# Designing a minibinder for a NusG family protein

The binder covers a surface with β-strands at its center, a helix on one side, and loops and a short helix on the other. This surface belongs to a transcription termination/antitermination NusG family protein from Enterobacter agglomerans. All structures and binding outcomes here are computed, not measured.

Target sequence: MERWYITHCQSKNLMRILKQATMLSSECYLPVETRITRRKDCGGTRFSQKPLFPGYLFIRFDLEVIHPGKFTDINGIYYFLTTGEKLCVINDDIVNALKCVHNLRFEPSGNCVQCTNFSAALISSIQRIYTISGPLERQVELLKLLQSDDFLVRH

Starting binder, 92 residues: QKRKREEERERIDKAFRRLERLIIKGELTEETAEEVLKKFSPEVRKKARKAIKAKLAGDAVKALKEMHKLAKYLKKKNIMPGYYPAKSFPRN

Backbone model:
Amino acid sequence: MERWYITHCQSKNLMRILKQATMLSSECYLPVETRITRRKDCGGTRFSQKPLFPGYLFIRFDLEVIHPGKFTDINGIYYFLTTGEKLCVINDDIVNALKCVHNLRFEPSGNCVQCTNFSAALISSIQRIYTISGPLERQVELLKLLQSDDFLVRH
Amino acid sequence: QKRKREEERERIDKAFRRLERLIIKGELTEETAEEVLKKFSPEVRKKARKAIKAKLAGDAVKALKEMHKLAKYLKKKNIMPGYYPAKSFPRN
Repeated sequence: MERWYITHCQSKNLMRILKQATMLSSECYLPVETRITRRKDCGGTRFSQKPLFPGYLFIRFDLEVIHPGKFTDINGIYYFLTTGEKLCVINDDIVNALKCVHNLRFEPSGNCVQCTNFSAALISSIQRIYTISGPLERQVELLKLLQSDDFLVRH
Repeated sequence: QKRKREEERERIDKAFRRLERLIIKGELTEETAEEVLKKFSPEVRKKARKAIKAKLAGDAVKALKEMHKLAKYLKKKNIMPGYYPAKSFPRN
């Protein structure tokens, strides 16, 4: 069964790491924040994206099909997060809510999973993370969310 | 002796992961910190103390930053990953 996992990786060369991991997996997800800047001189709008959690990459794959070592052999991927003796399985709701909150903030007319499908606590936590300016502070909050009893995946 | 080196790598990797969890969940005490430090080699222990000191001073962000530096060090030394949890892989 395909499940979401998360790796800690180097913060540089993320696009190469993402490309290599995507070749081996069903899906990779690198959460981003999108910044919209108006230019006074030209009147145009600029869009830029930065990793929301530099150094963390979500990977969806089936442990029965692919050994996690295939991913950690990629230069720049250090290890998969664990809970006790197992890889930490990421609750699908967390990944989907991250995508949904991003779309609500930057693509309000886009097609996304409605945030009403998630608990108010989850959406509130993710919205708060998007307001934090420091990337390390966001990473601490992500790790707390992943380790909270409300979202632990069992079995 | 290659088997002993592999066991040391596994011990250090497991200790790192336990320390990371203690730092994030806010469960790190001076007693649990010393338990984890004993599992590191002397070369690694000095770096781990930086993360522990930051956490005990209440600075989880600096502690995570020091843990990231430690992870990079362990990867460069081919200590990490030192094991893959057996229960995370299917058995026939």

The binder's first and fourth helices cover target strand residues His8, Tyr56, Tyr78 and Tyr79 and the target helix from Leu136 to Gln147. Its tail reaches the region around target His67, Pro68 and Leu87.

Each candidate is made from the running best, initially the starting binder, and compared with it. Residues belong to the binder unless identified as the target's.

## 1. R17K, R21K, K25E

Arg17 lies against target Tyr79 and Thr82 and hydrogen-bonds to the target's Phe80 backbone. Arg21 grazes target Thr82 and Gln147, and Lys25 contacts the latter. Is the R17K, R21K, K25E candidate worth synthesizing for tighter binding?

Result: No, it is predicted to bind far worse. Lys17 keeps only target Thr82, Lys21 makes no lasting contact, and Glu25 still meets target Gln147. Losing arginine's hydrogen bond may contribute, but it cannot be singled out.

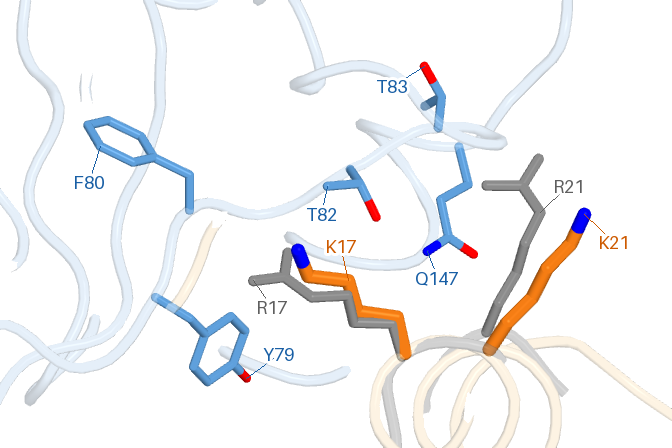
R17K and R21K, with old side chains gray, new ones orange, and target residues including Tyr79, Phe80 and Thr82 blue. Throughout, dashed lines are the polar contacts of just the one model drawn; the text goes by what most predictions agree on, which may be fewer bonds.

## 2. I24F, A60L, K75V

Ile24 rests on target Leu143, Lys144 and Gln147, and Ala60 brushes target Val140. Lys75 contacts target Tyr78 and hydrogen-bonds to the target backbone at Thr72 and Ile77. How should I24F, A60L and K75V compare with the running best?

Result: Binding is predicted to be greatly impaired. The binder shifts, with Leu60 meeting target Val140 but Phe24 only skimming that helix. Val75 keeps target Tyr78, but its side chain cannot hydrogen-bond, a plausible cost.

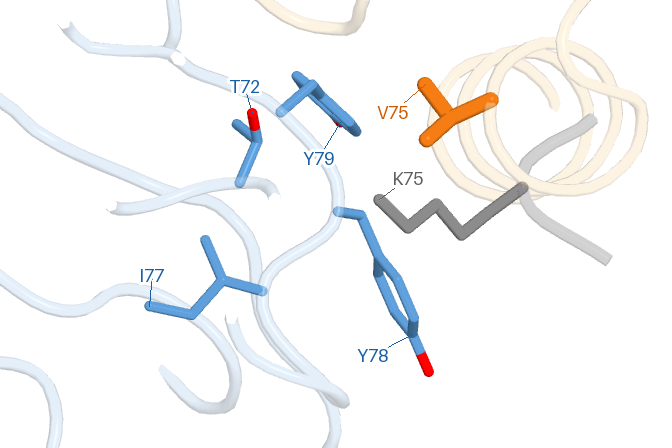
K75V with target Thr72, Ile77 and Tyr78.

## 3. E20D, A60E, H68Y

Glu20 hydrogen-bonds to target Tyr79, and Ala60 lies near target Val140. His68 sits against target His8 and Tyr56, hydrogen-bonding to the tyrosine. Which direction does binding move with E20D, A60E and H68Y?

Result: Sharply downward in the prediction. No reliable binding arrangement emerges, so contacts cannot explain the loss. Aspartate's shorter reach and tyrosine's bulk are possible causes.

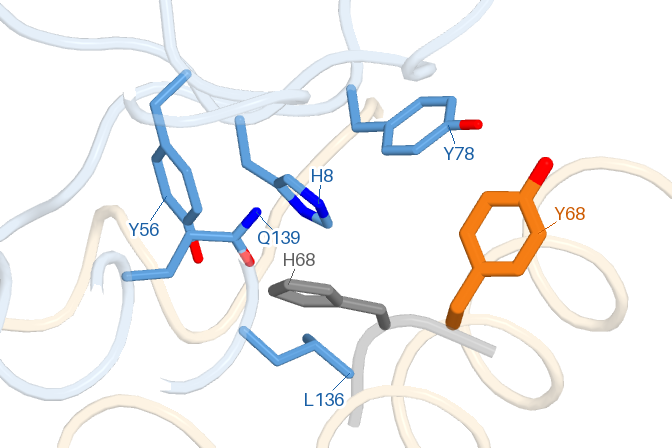
H68Y overlaid on the earlier pose, with target His8, Tyr56 and Tyr78.

## 4. E20K, K75T

Glu20 hydrogen-bonds to target Tyr79, and Lys75 to the target backbone. Can I order E20K with K75T without worrying about losing binding?

Result: No, predicted binding drops steeply, and the binder's placement is uncertain. Lysine reverses the charge at position 20, while threonine is probably too short to make Lys75's bonds.

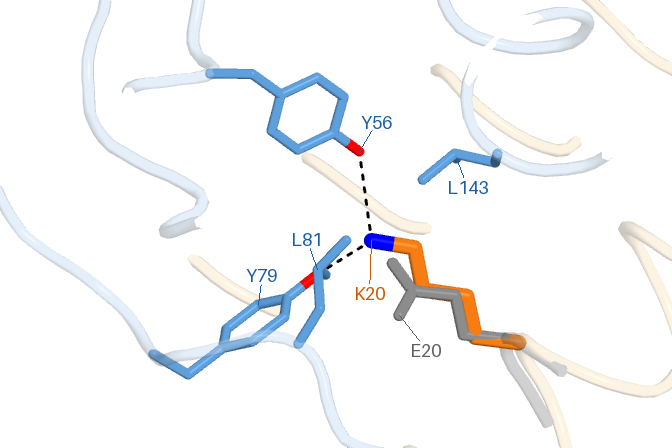
E20K with target Tyr56, Tyr79 and Leu81.

## 5. R17M, K72M, F89Y

Arg17 bonds to the target's Phe80 backbone, Lys72 lies along target Tyr78, and the tail's Phe89 covers target Leu63, His67 and Pro68. Would you expect R17M, K72M and F89Y to loosen the binder's hold?

Result: No, the predicted hold is about the same, and the mutations are not kept. Met17 contacts target Tyr79 and Thr82, and Met72 keeps target Tyr78, suggesting that neither charge is essential. Tyr89 adds a hydrogen bond to the target's Leu87 backbone, perhaps offsetting the one lost with Arg17.

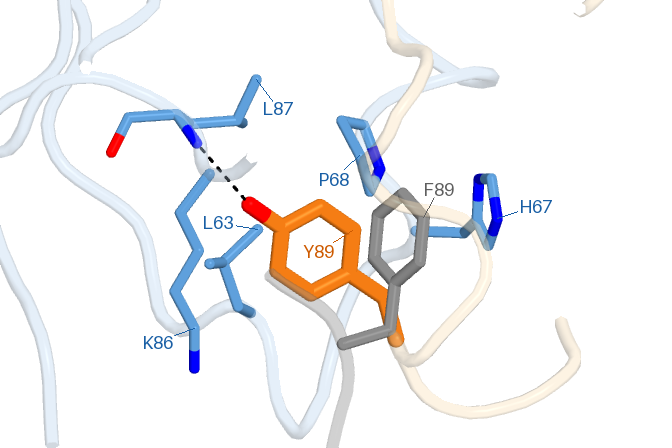
F89Y with target Leu63, Pro68 and Leu87.

## 6. I24Y, A60R

Ile24 contacts target Leu143, Lys144 and Gln147, while Ala60 grazes Val140 on the same target helix. What happens to binding if I introduce I24Y and A60R?

Result: Predicted binding decreases greatly. Tyr24 keeps only target Leu143, and Arg60 presses against target Lys144. Repulsion between those positive charges and a poorly fitting ring could both contribute.

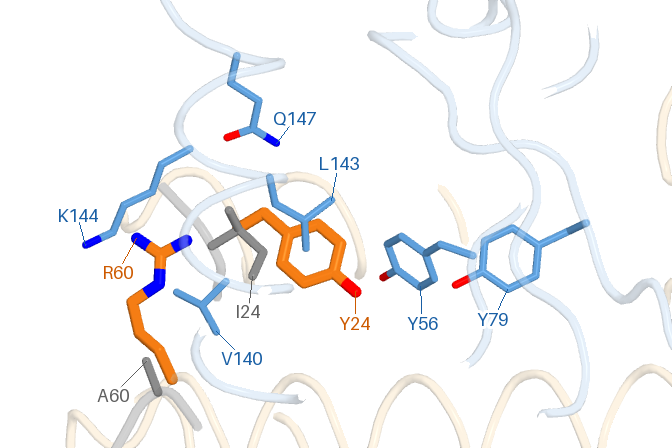
I24Y and A60R with target Val140, Leu143 and Lys144.

## 7. Y84K, K87I

In the tail, Tyr84 lies over target His67, Pro68 and Gly69 and hydrogen-bonds to target Thr72. Lys87 has no consistent partner. Is the Y84K, K87I candidate worth making for tighter binding?

Result: No, it is expected to bind far worse. The complex is too uncertain to show new contacts, though flexible lysine may be a poor substitute for a ring that steadies the tail.

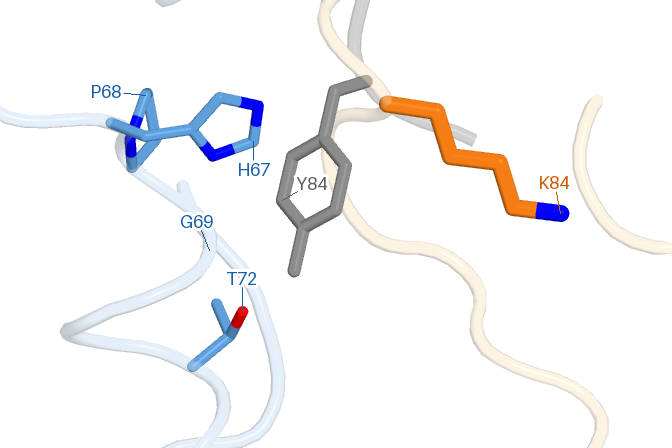
Y84K with target His67, Pro68, Gly69 and Thr72.

## 8. Y84N, A86L, P90E

Tyr84 covers the start of the target's short helix, Ala86 brushes target Glu85, and Pro90 rests on target Glu64. What is the expected outcome of Y84N, A86L and P90E relative to the running best?

Result: Predicted binding is severely impaired, with no dependable placement. Asparagine offers less packing surface than tyrosine and Glu90 might repel target Glu64, but both explanations are conjecture.

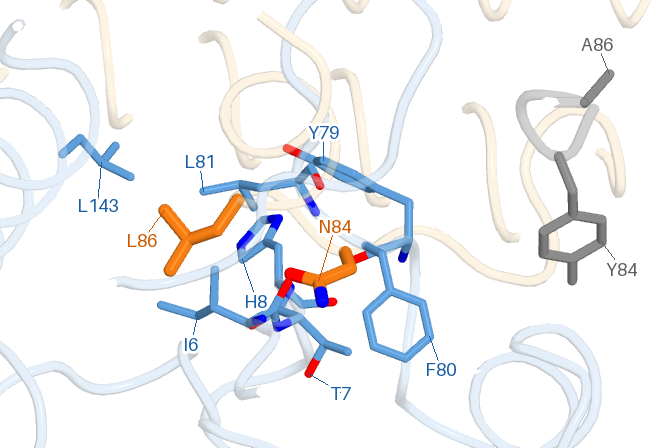
Y84N and A86L overlaid on the earlier pose, with target His8, Tyr79 and Phe80.

## 9. L64T, P90Y

Leu64, in the fourth helix, nestles against target Gln139, Val140 and Leu143. Pro90 touches target Glu64. Which way does binding move with L64T and P90Y?

Result: Far downward, as modelled. Thr64 scarcely reaches the target helix, probably leaving a hydrophobic patch underfilled. Tyr90 settles on target Leu63, His67 and Pro68, while Phe89 loses the last two.

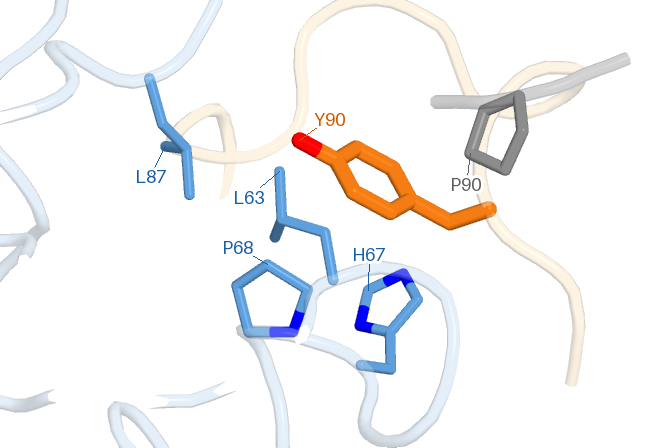
P90Y with target Leu63, His67 and Pro68, the old binder overlaid on the new pose.

## 10. E20T, I24E, V61Y

Glu20 bonds to target Tyr79, Ile24 leans on target Leu143 and its neighbors, and Val61 contacts target Leu136 and Glu137. Can I order E20T, I24E and V61Y without risking binding?

Result: No, a large drop is predicted, and the binder finds no convincing position. Placing a charge beside target Leu143 may be costly, as may shortening Glu20 or enlarging Val61.

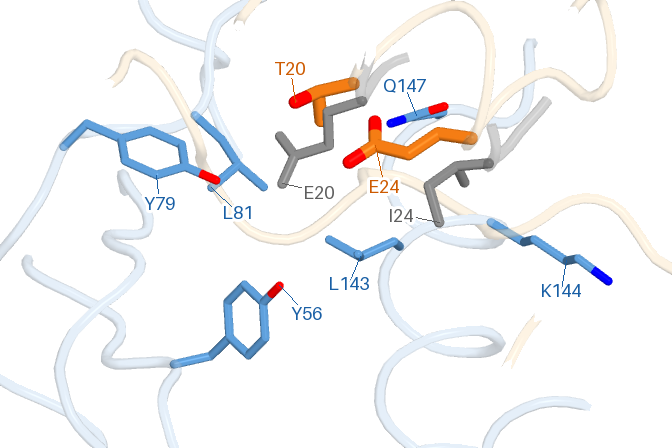
I24E and E20T overlaid on the earlier pose, with target Tyr79, Leu143 and Lys144.

## 11. A60N, V61S, H68L

Ala60 grazes target Val140, Val61 meets target Leu136 and Glu137, and His68 engages target His8 and Tyr56. Would you expect A60N, V61S and H68L to loosen the hold?

Result: Yes, the modelled hold loosens greatly. Asn60 reaches target Leu136, but Ser61 has no stable contact and Leu68 keeps only target His8. Lost nonpolar packing and the missing hydrogen bond to target Tyr56 probably both matter.

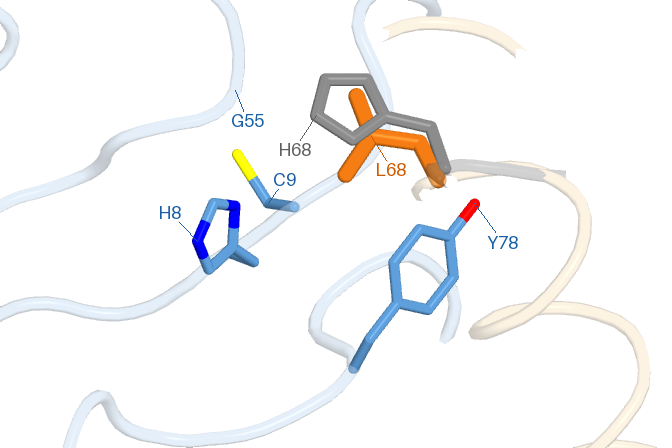
H68L with target His8 and Tyr78, the old binder overlaid on the new pose.

## 12. Y83G, F89M

Tyr83 only skims target Gly84, whereas Phe89 covers target Leu63, His67 and Pro68. If I introduce Y83G and F89M, what happens to binding?

Result: Predicted binding decreases. Gly83 makes a backbone hydrogen bond with target Phe80, but Met89 retains only target Pro68. This patch seems to suit a broad aromatic ring better than a slender chain.

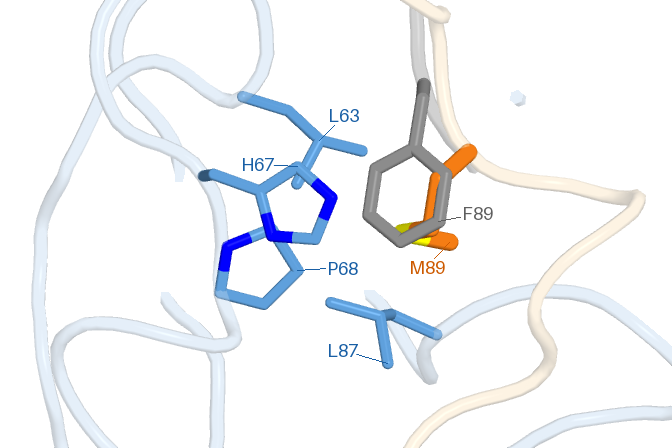
F89M with target Leu63, His67 and Pro68.

## 13. R21N, Y84P, K87Q

Arg21 grazes target Thr82 and Gln147. Tyr84 covers target His67 through Gly69 and bonds to target Thr72, while Lys87 lacks a regular partner. Is the R21N, Y84P, K87Q candidate worth synthesizing for tighter binding?

Result: Yes, it is predicted to bind better and becomes the running best. Pro84 lies against target Thr82, Glu85, Lys86 and Leu87, while Tyr83 takes over target His67 and Pro68. Gln87 contacts target Lys86 and hydrogen-bonds to the target's Leu87 backbone. Asn21 makes little contact.

Proline's rigidity may favor this rearranged tail, although no mutation is tested alone. Gly82 also gains a backbone bond with target Phe80, but so does it in candidates 1 and 2, so that bond is not sufficient.

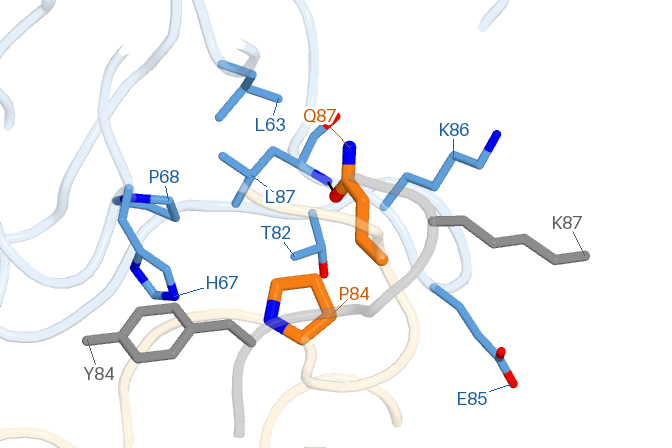
Y84P and K87Q with target Thr82, Glu85, Lys86 and Leu87.

## 14. R17Y, I24L

In the running best, Arg17 hydrogen-bonds to target Thr82 and the target's Phe80 backbone. Ile24 contacts target Leu143, Lys144 and Gln147. What outcome is expected from adding R17Y and I24L?

Result: Binding is predicted to improve, and both mutations are carried forward. Tyr17 rests on target Thr82, and Leu24 on target Leu143 and Gln147. Glu20 switches its hydrogen bond from target Tyr79 to target Thr82, Asn21 bonds to the target's Gly84 backbone, and Ala60 closes on target Val140. Better seating of the helices may outweigh the losses, which include Lys14's salt bridge to target Glu85.

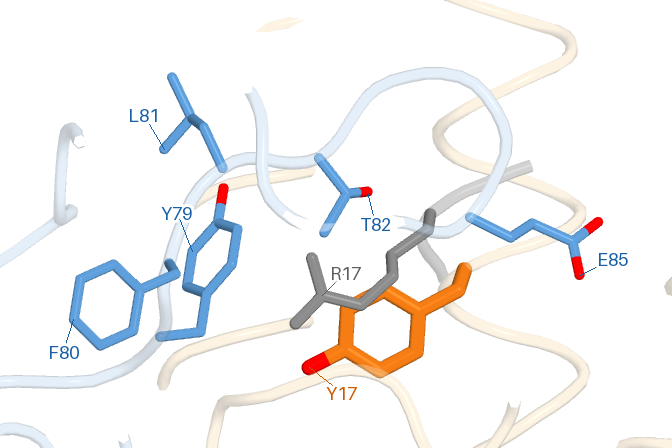
R17Y with target Tyr79, Phe80 and Thr82.

## 15. H68S, P90Y

His68 contacts target His8 and hydrogen-bonds to target Tyr56. Pro90 now touches target Leu63 and Glu64. Which direction does binding take with H68S and P90Y?

Result: Downward in the prediction, so neither is kept. Ser68 hydrogen-bonds to target His8 but loses target Tyr56, and Tyr90 keeps only target Glu64. Leu64 also leaves target Val140 and Leu143, suggesting that the new bond cannot make up for looser packing.

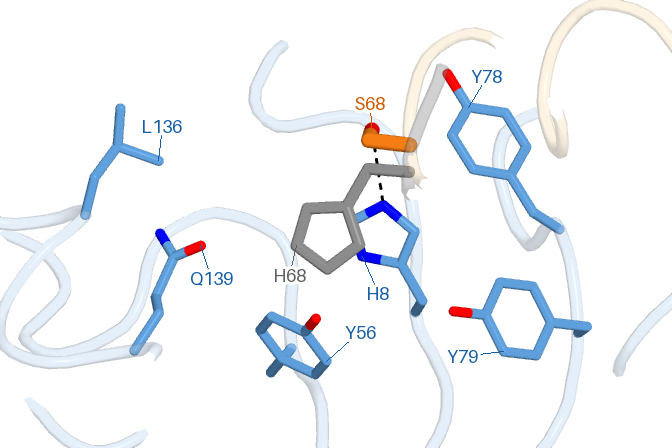
H68S with target His8, Tyr56 and Tyr78.

## 16. R18T, L64F

Arg18, in the first helix, brushes target Glu85. Leu64 fits against target Gln139, Val140 and Leu143. Can I order R18T with L64F and expect to keep binding?

Result: No, predicted binding falls sharply, and the running best stands. Thr18 makes no lasting contact, Phe64 loses target Gln139, and Ala60 parts from target Val140. Glu20 returns to target Tyr79, and Asn21 loses its backbone bond. The larger ring may wedge the helices out of position.

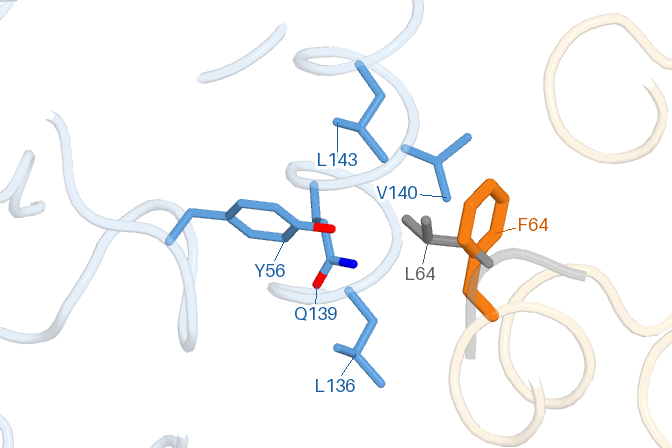
L64F with target Gln139, Val140 and Leu143.

## The best design

Candidate 14 is the best overall and is predicted to bind better than the start. It carries R17Y, R21N, I24L, Y84P and K87Q.

Final sequence: QKRKREEERERIDKAFYRLENLILKGELTEETAEEVLKKFSPEVRKKARKAIKAKLAGDAVKALKEMHKLAKYLKKKNIMPGYPPAQSFPRN

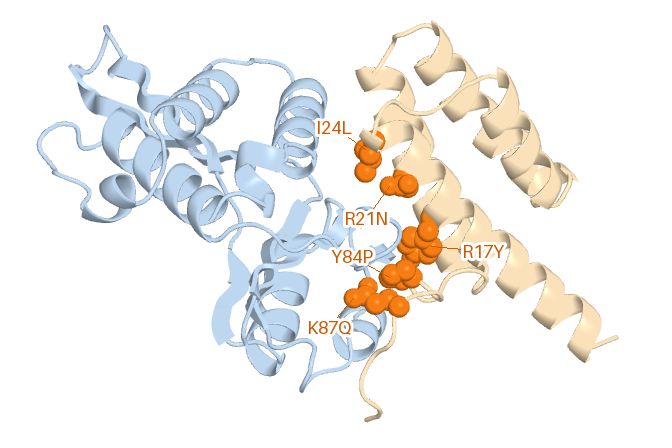
The final complex, with the target pale blue, the binder pale orange, and side chains that differ from the start as orange spheres.

## What this target wants

Because every candidate combines mutations, preferences at single positions are inferences.

Against the target's Leu136 to Gln147 helix, the predictions favor closely fitted aliphatic side chains: Leu24, Ala60, Val61 and Leu64. Over the target's strands, they favor His68 for both packing and hydrogen bonding, with long polar side chains nearby at Glu20 and Lys75. Phe16, Ala71 and Met80 surround target Tyr79 but are untested. Positions 17 and 72 appear able to do without a positive charge.

In the tail, the predictions favor Pro84 with Gln87 along the target's Thr82 to Leu87 loop, aromatic rings at 83 and 89 around target Pro68, and proline at 90.

They argue against aromatic or acidic residues at 24, anything larger than alanine at 60, small polar or bulky aromatic residues at 61 and 64, lysine or asparagine at 84, and replacing Glu20, His68 or Lys75.